Tracing mutations in a minibinder against a HAD domain protein

The starting design was an 89-residue helical minibinder for which modelling found no reliable placement on its target, a HAD domain-containing protein from Candidatus Methylopumilus planktonicus. All structures and binding changes described here were predicted by computation, not observed in experiments.

Starting binder: SEEERIREKLEALAEILDFLVEYLREVGSPKVRMARYRRREVRSLMERFEGGKVSPSYASFRLFEMDKKLRRFIRDVEEEERKREERRR

Target, possibly a single domain of the full protein: MKAKYLFLDFDGVLHSSLCADNDRFSKVNLLSQAFISSPCQIIISSSWRFQFTLDQMKKMLPVNISNLIIDVTGDAITAEYARYFEIKQWLTNKQKPFADWMAIDDSVNEFPPDCPNLIATKSSQGITKDQIIELKQWLD

Folding the sequences together gives this model.
């Protein structure tokens, strides 16, 4: 059984990018539903990795998500489709260039057009039921 | 025009971030990583806006978002500098 790797953004995914501080992570319980019967390994791709340690970020999240988090992506890349190449670099560095992976991200322009590995959110909403359906289909 | 206003705001953010990146690099702050990331975001939006790849309303939304995040980041940098100055006294 091959492992599945989910690259998880925070802003515009786990909450609206414009939310008040008290509303941060408002979408986390919705996301948690996808992992109940089909876990994966989560890598944090969020810019929060530049402000907080992995342990700090895990403490901000419910245990059923934080237990799935194994790593963060590396330093920021200055290039077209930067988020995509940050993900590919992580995969290559871990000797997993052909791994089964998916990203959840609101920054569509940081991925190649029509990237099959991207579950795109709207920054103003964060993840919704539609993206959870896509995620569950991939986890299946 | 709306487009000129957007361009001016993008240029202003880029200038602030250029300064922050150089300053944080000079003082050896780990916050330089976040500053470089924020600068990449602004530069990417500028490029796409000038190339006609994003609408003015999308660019305005991203500008508001980026400005809010930058203001918070600047406060964090200022607090770090205040603590550094206190240790030197």
């Amino acid at each position: 059984m091959k492992a599945k790797y989910l690259f998880l953004d925070f802003d515009g995914v786990l909450h609206s990018s414009l939310c008040a501080d008290n509303d941060r992570f408002s979408k986390v319980n919705l996301l948690s539903q996808a992992f109940i019967s089909s876990p994966c390994q989560i890598i944090i791709s969020s810019s929060w990795r530049f402000q907080f340690t992995l342990d700090q970020m895990k403490k901000m999240l419910p245990v059923n998500i934080s237990n799935l988090i194994i790593d963060v992506t590396g330093d920021a890349i200055t290039a077209e489709y930067a988020r995509y190449f940050e993900i590919k670099q992580w995969l290559t560095n871990k000797q997993k260039p052909f791994a089964d992976w998916m990203a959840i991200d609101d920054s569509v322009n940081e991925f190649p057009p029509d990237c099959p590995n991207l579950i795109a959110t709207k920054s103003s909403q964060g993840i919704t039921k539609d993206q959870i359906i896509e995620l569950k289909q991939w986890l299946d | 025009s709306e487009e000129e206003r957007i361009r001016e705001k993008l240029e202003a953010l880029a200038e602030i971030l250029d300064f922050l990146v150089e300053y944080l690099r000079e003082v050896g702050s780990p916050k330089v990583r976040m500053a470089r990331y924020r600068r990449r975001e602004v530069r990417s939006l500028m490029e796409r806006f000038e190339g006609g790849k994003v609408s003015p309303s999308y660019a305005s939304f991203r500008l508001f978002e980026m400005d809010k995040k930058l203001r918070r980041f600047i406060r964090d940098v200022e607090e770090e500098e205040r603590k550094r100055e206190e240790r030197r006294r």

A script chose the mutations, and each variant was built on and compared with the best design so far, called the incumbent.

1. F61W enlarged an aromatic side chain on the binder's third helix. Without a settled pose, Phe61 had no assignable partners. Predicted affinity was essentially unchanged, and the starting design stayed the incumbent. The tryptophan variant could not be placed reliably either, so there was no sign that the larger ring had found a niche.

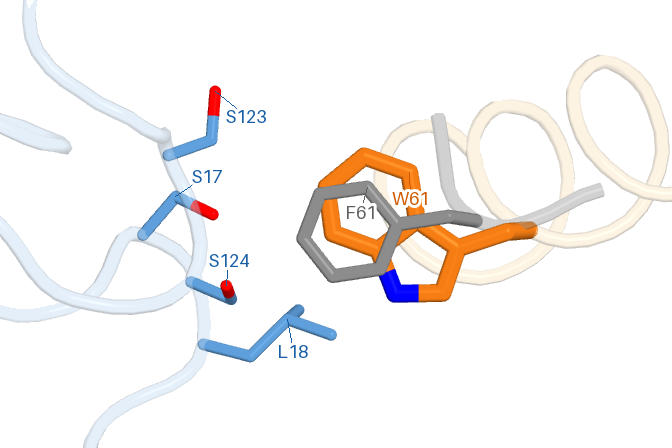
F61W is shown near target Ser17, Leu18, Ser123 and Ser124, with the old side chain gray, the new one orange and target residues blue. The close-ups each come from a single predicted structure, whose polar contacts are dashed; some don't hold up in repeat predictions, and the text doesn't count them.

2. M34K+R38V+F61L+E65Q moved a positive charge along helix 2 and removed a ring and a negative charge from helix 3. What the original residues touched was unknown. The variant scored below the incumbent and was dropped. Its placement remained uncertain, leaving no contacts to explain the decline.

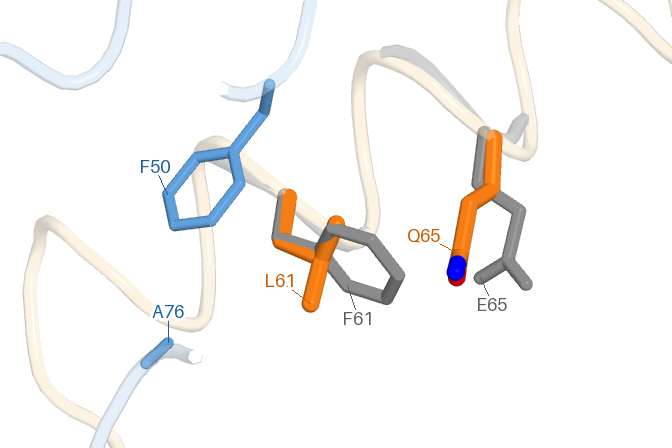
F61L and E65Q are shown with target Phe50 and Ala76, the old binder laid onto the new pose.

3. R33F+D76N replaced an arginine on helix 2 with a hydrophobic ring and neutralized an aspartate on helix 3, neither with known partners. Predicted affinity was lower, so both original residues stayed. No dependable pose emerged, and the effects of the two mutations could not be separated.

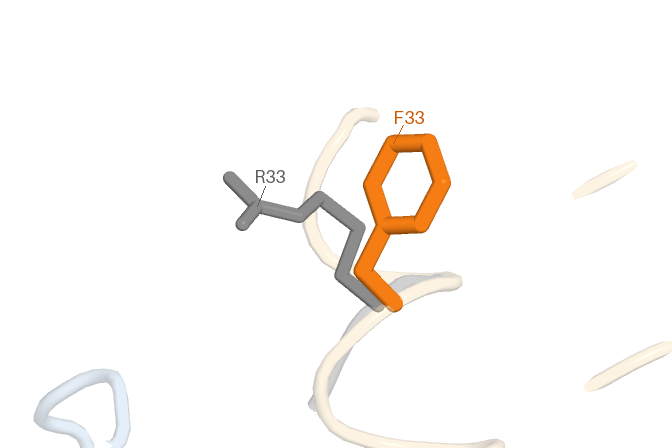
R33F is shown with the old binder laid onto the new pose and no target residue near enough to draw.

4. E65Q+R72E neutralized one charge on helix 3 and reversed another. Binder Glu65 and Arg72 had no defined contacts to lose. The pair underperformed in silico and was set aside. With the binder still unplaced, the result could not be tied to any charged patch on the target.

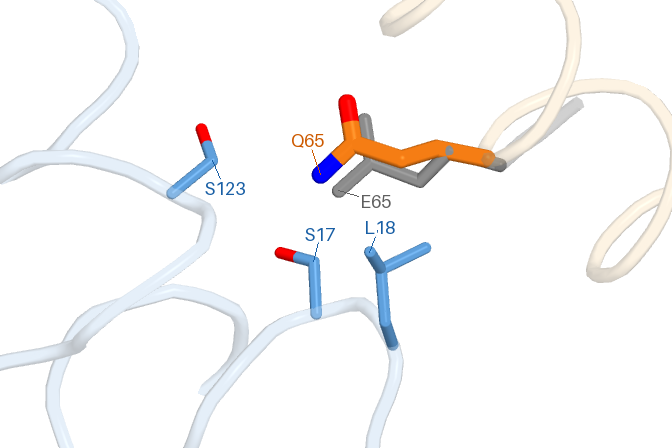
E65Q is shown beside target Ser17, Leu18 and Ser123.

5. Y37H+R48K made fairly conservative changes to helix 2, keeping a ring at one position and a positive charge at the other. The partners of binder Tyr37 and Arg48 were unresolved. The modelled interaction got weaker, and the incumbent stood. The variant's pose was too uncertain to suggest why.

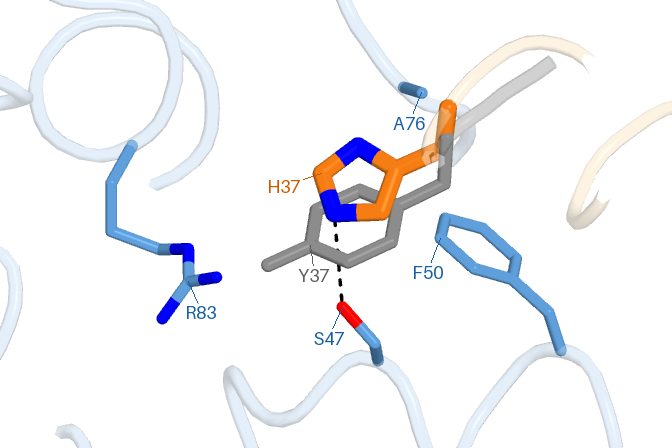
Y37H is shown among target Ser47, Phe50, Ala76 and Arg83.

6. Y37E+R48F+Y58H+E65Q redistributed rings and charges across helices 2 and 3, again at positions without established contacts. This variant scored below the starting design and was discarded. It had no trustworthy placement, and no single mutation could be blamed.

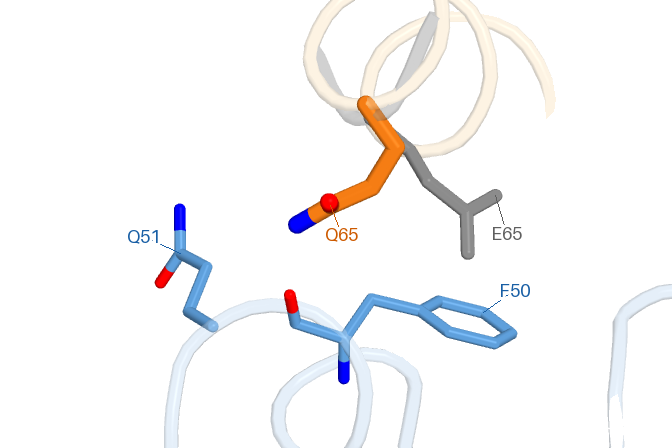
E65Q is shown with target Phe50 and Gln51, the old binder laid onto the new pose.

7. K68H exchanged a long, flexible lysine on helix 3, with no known partner, for a compact imidazole ring. Predicted affinity was far higher, and the variant became the incumbent. The binder now had a well-defined pose, in which His68 rested against target Leu18 and hydrogen-bonded to the backbone of target Cys19. Histidine offers both a flat face and hydrogen-bonding nitrogens, which probably suited a loop presenting a hydrophobic side chain beside exposed backbone. In this pose, binder helix 2 lay along the target from Ser47 to Gln51.

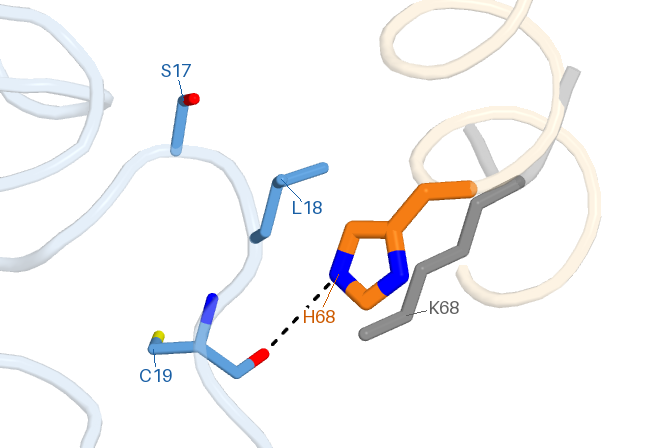
K68H is shown next to target Ser17, Leu18 and Cys19.

8. Y58E+K69N altered helix 3, where Tyr58 had hydrogen-bonded to target Asn109 and Lys69 had lain against target Asp11. The modelled interaction weakened, and neither mutation was kept. Glu58 found no stable partner, while Asn69 only grazed target Ser17, perhaps because it was too short to reach the aspartate. Helix 2 also lost contacts with target Gln51, Ala76 and Thr78, although binder Arg40 gained a hydrogen bond to the backbone of target Ile77. The disturbance thus seemed to extend beyond the mutated helix.

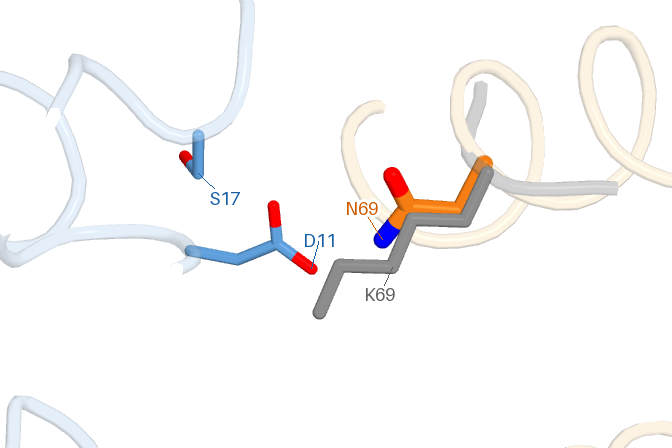
K69N is shown with target Asp11 and Ser17.

9. R33E+M34F changed neighbours on helix 2. Arg33 had formed a salt bridge with target Asp75, hydrogen-bonded to the backbone of target Arg49 and leaned on target Phe50. Met34 had nestled among target Ser47, Phe50 and Gln51, its backbone bonded to that of Phe50. The variant scored far below the incumbent and was rejected. The defined pose disappeared. Glutamate would plausibly repel target Asp75, and a rigid ring might not fit where methionine could bend, but neither mutation was tested alone.

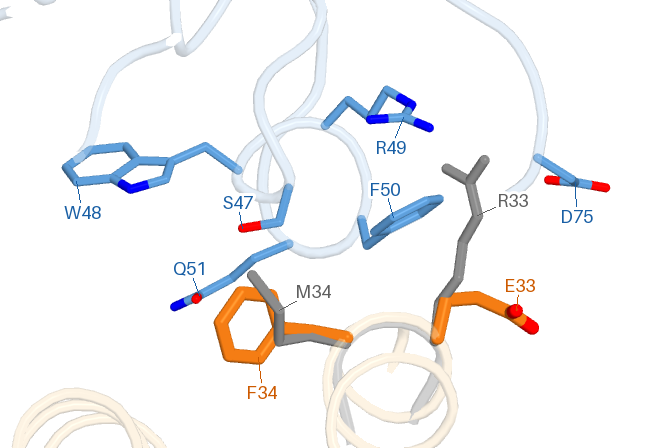
R33E and M34F are shown with target Ser47 through Gln51 and Asp75, the variant laid onto the earlier design's pose.

10. S44K+R72Y involved two lightly engaged positions. Ser44 on helix 2 had no lasting target contact, and Arg72 on helix 3 only brushed target Asp11, Cys19, Asp21 and Arg24. The variant outperformed the incumbent in silico and replaced it. Lys44 reached target Glu110 to form a salt bridge, and Tyr72 settled against target Asp21. Either could have helped, the lysine through reach and charge, the tyrosine through its broad surface. Elsewhere, binder Lys69 gained a salt bridge with target Asp11, and binder His68 a hydrogen bond to the backbone of target Leu18. The gain came despite binder Arg40 losing its hydrogen bond to target Thr78 and binder Glu41 approaching the similarly charged target Glu110.

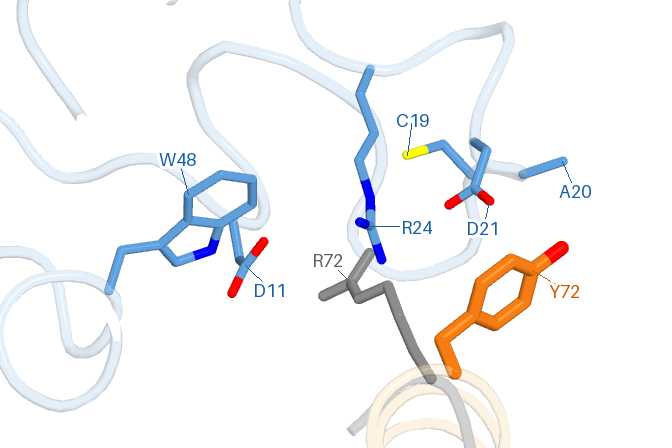
R72Y is shown among target Asp11, Cys19, Ala20, Asp21, Arg24 and Trp48.

11. F64E+K69H changed helix 3, where Phe64 had rested on target Leu18 and Lys69 had packed against and salt-bridged to target Asp11. Predicted affinity was higher, and both mutations were carried forward. Glu64 still lay against the leucine, presumably through the nonpolar stem of its side chain. His69 gave up the salt bridge but stayed against the aspartate and added a hydrogen bond to the backbone of target Ser17. That combination, which asparagine had not provided here, may have compensated for the lost charge pair, though Glu64 could also have contributed.

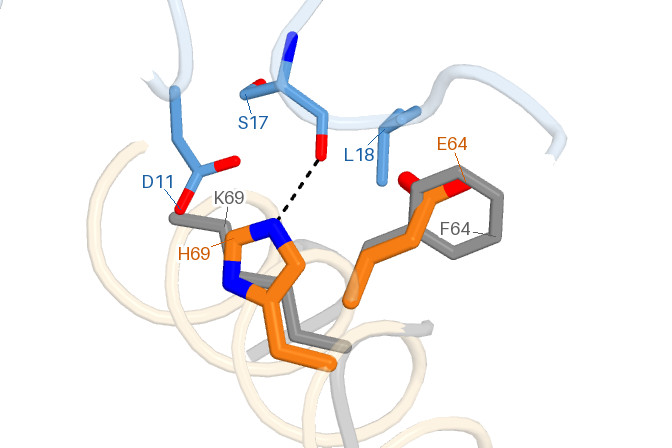
F64E and K69H are shown with target Asp11, Ser17 and Leu18.

12. K31L+R40M+E50A+P56L removed three charges from helix 2 and a proline from helix 3. Lys31 had only skimmed target Gln51, Arg40 had lain against target Thr78, and the other two had no persistent contacts. The variant scored above the incumbent and took its place. Leu31 now packed properly against target Gln51, Met40 kept the threonine contact, and binder Glu41 no longer sat close to target Glu110. Closer packing and less repulsion were plausible causes. Ala50 and Leu56 stayed off the interface, so any benefit from them was probably indirect, perhaps through steadier helices.

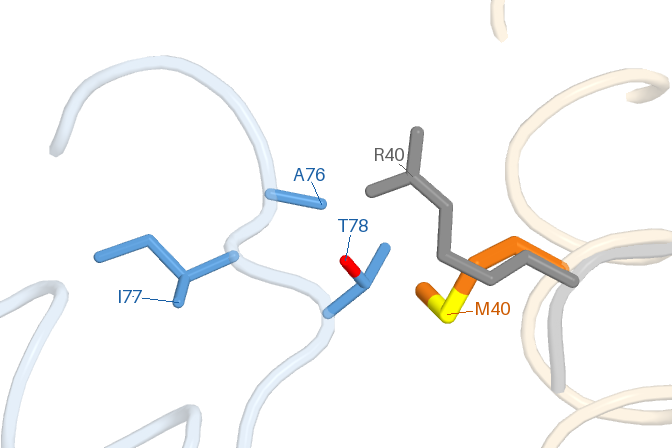
R40M is shown beside target Ala76, Ile77 and Thr78.

13. R38K swapped one positive residue for another on helix 2, where Arg38 had made only glancing contact with target Ser47. The modelled interaction was about as strong as before, and the incumbent was retained. Lys38 had no regular partner, while binder Met40 picked up contact with target Ala76. The arginine's light touch apparently mattered little.

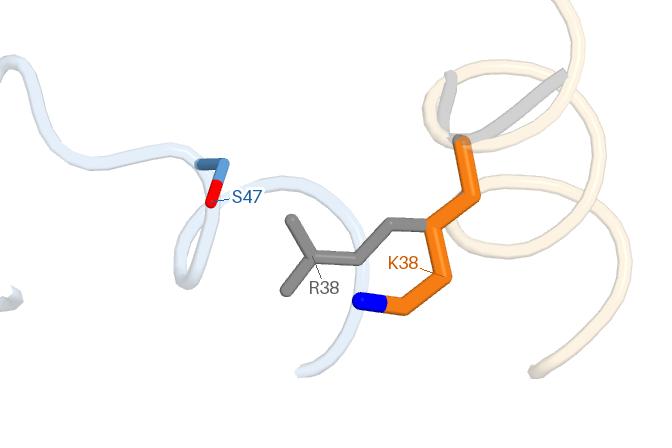
R38K is shown near target Ser47.

14. R33P+Y58M+E65D+R75M spanned both interface helices. Arg33 had engaged target Arg49, Phe50 and Asp75, and Tyr58 by now only grazed target Asn109. Glu65 had hydrogen-bonded to target Ser17 and packed against it and target Leu18, despite lying near target Asp106. Arg75 had salt-bridged to target Asp21, close to target Arg24. Predicted affinity was far lower, and the variant was dropped. It had no reliable pose. Proline could have both removed the arginine's contacts and distorted helix 2, while aspartate may have been too short to reach the serine. The individual costs remained unknown.

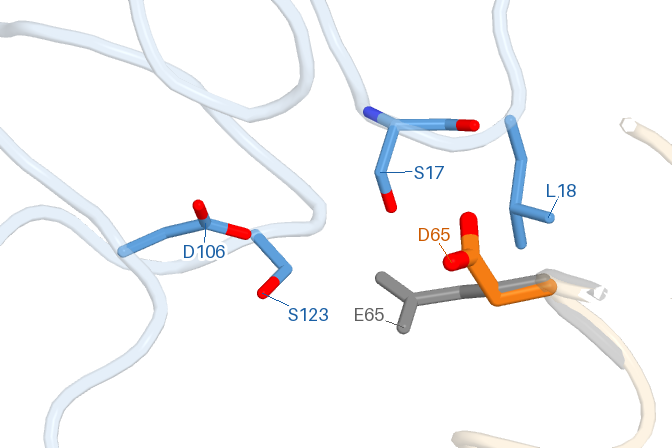
E65D is shown with target Ser17, Leu18, Asp106 and Ser123, the variant laid onto the earlier design's pose.

15. K44M removed a charge from helix 2 while keeping a long side chain. Lys44 had paired with target Glu110 and hydrogen-bonded to the backbone of target Ala79. The variant scored level with the incumbent, so the lysine stayed. Met44 lay against target Thr78 and Ala79, binder Met40 gained contact with target Ala76, and binder Arg48 took over the salt bridge to target Glu110. New packing and a substitute charge partner probably offset what was lost.

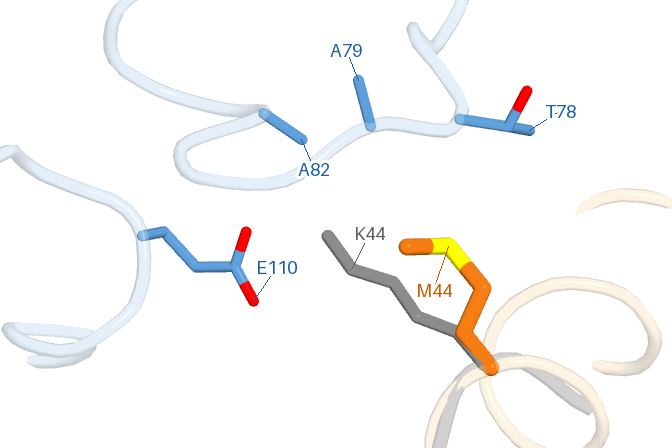
K44M is shown among target Thr78, Ala79, Ala82 and Glu110.

16. Y37M+R38K+E64Q+E65Q changed adjacent pairs on helices 2 and 3. Tyr37 had covered target Ser47, Phe50 and Ala76, with Arg38 just reaching that serine. Both glutamates had rested on target Leu18, and Glu65 had also bonded to target Ser17. The variant underperformed by a wide margin in silico and was not kept. Its placement became uncertain. Because R38K alone had been neutral, the likelier causes were the missing aromatic ring, the neutralized glutamates, or both.

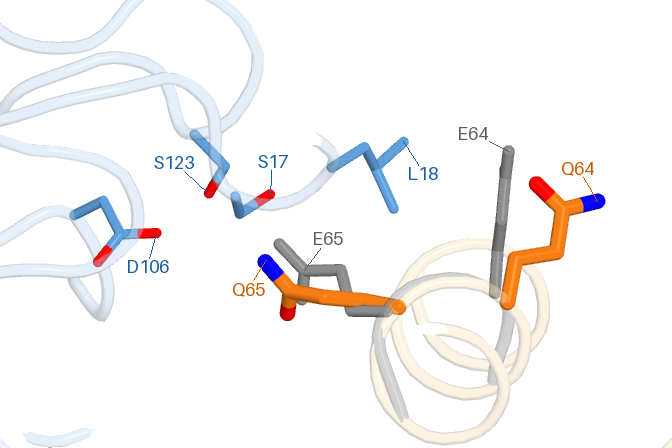
E64Q and E65Q are shown with target Ser17, Leu18, Asp106 and Ser123, the variant laid onto the earlier design's pose.

17. M34F+Y37F+F73K+R75K again involved both helices. Met34 and Tyr37 had shared the surface around target Ser47 and Phe50, Phe73 had leaned on target Gln51, and Arg75 had paired with target Asp21. The modelled interaction got much weaker, leaving the incumbent in place. No clear pose survived. M34F had now appeared in two large declines, which suggested a poor fit without proving it. Losing the tyrosine hydroxyl or putting a charge in place of binder Phe73 could also have been costly.

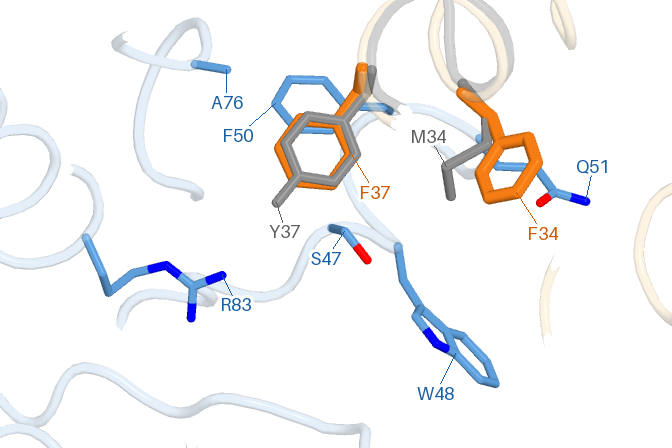
M34F and Y37F are shown with target Ser47, Trp48, Phe50, Gln51, Ala76 and Arg83, the variant laid onto the earlier design's pose.

The best design overall was variant 12, carrying K31L+R40M+S44K+E50A+P56L+F64E+K68H+K69H+R72Y. Its predicted affinity was far higher than that of the start, and its interface was modelled with confidence.

Final binder: SEEERIREKLEALAEILDFLVEYLREVGSPLVRMARYRRMEVRKLMERFAGGKVSLSYASFRLEEMDHHLRYFIRDVEEEERKREERRR

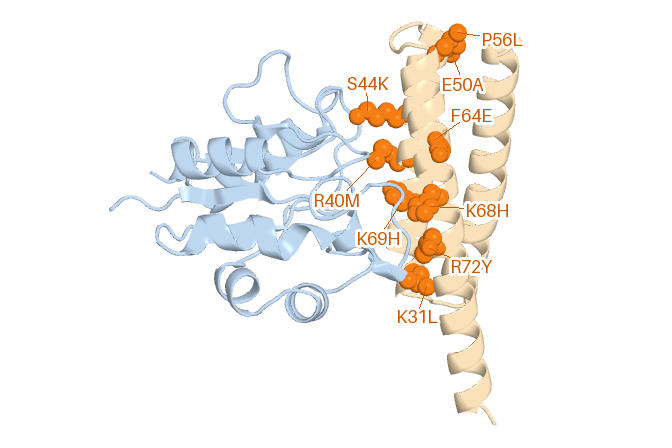
The whole final complex is shown with the target pale blue, the binder pale orange and the side chains that differ from the start as orange spheres.

On binder helix 3, the predictions favored side chains that could both pack against the target's Ser17 to Cys19 loop and hydrogen-bond to it. His68 was the clearest case, the only gain traced to a single mutation. Binder His69 and Glu65 also bonded to this loop, while Phe61 and Glu64 helped cover target Leu18. Further along, binder Tyr72 and Arg75 offered a ring and a positive charge to target Asp21, and binder Phe73 and Asp76 met target Gln51.

On helix 2, the predictions favored a positive Arg33 facing target Asp75, with flexible Met34 and aromatic Tyr37 around target Phe50. Nonpolar Leu31 and Met40 flanked these binder residues. Binder position 44 accepted lysine or methionine, and position 38 either arginine or lysine.

The predictions argued against replacing binder Arg33, Met34, Tyr37 or Glu65. Every variant that did so scored lower, although each carried other mutations too. The likeliest things to avoid were an acid or proline at 33, a bulky ring at 34, loss of the tyrosine at 37, and a shortened or neutralized side chain at 65.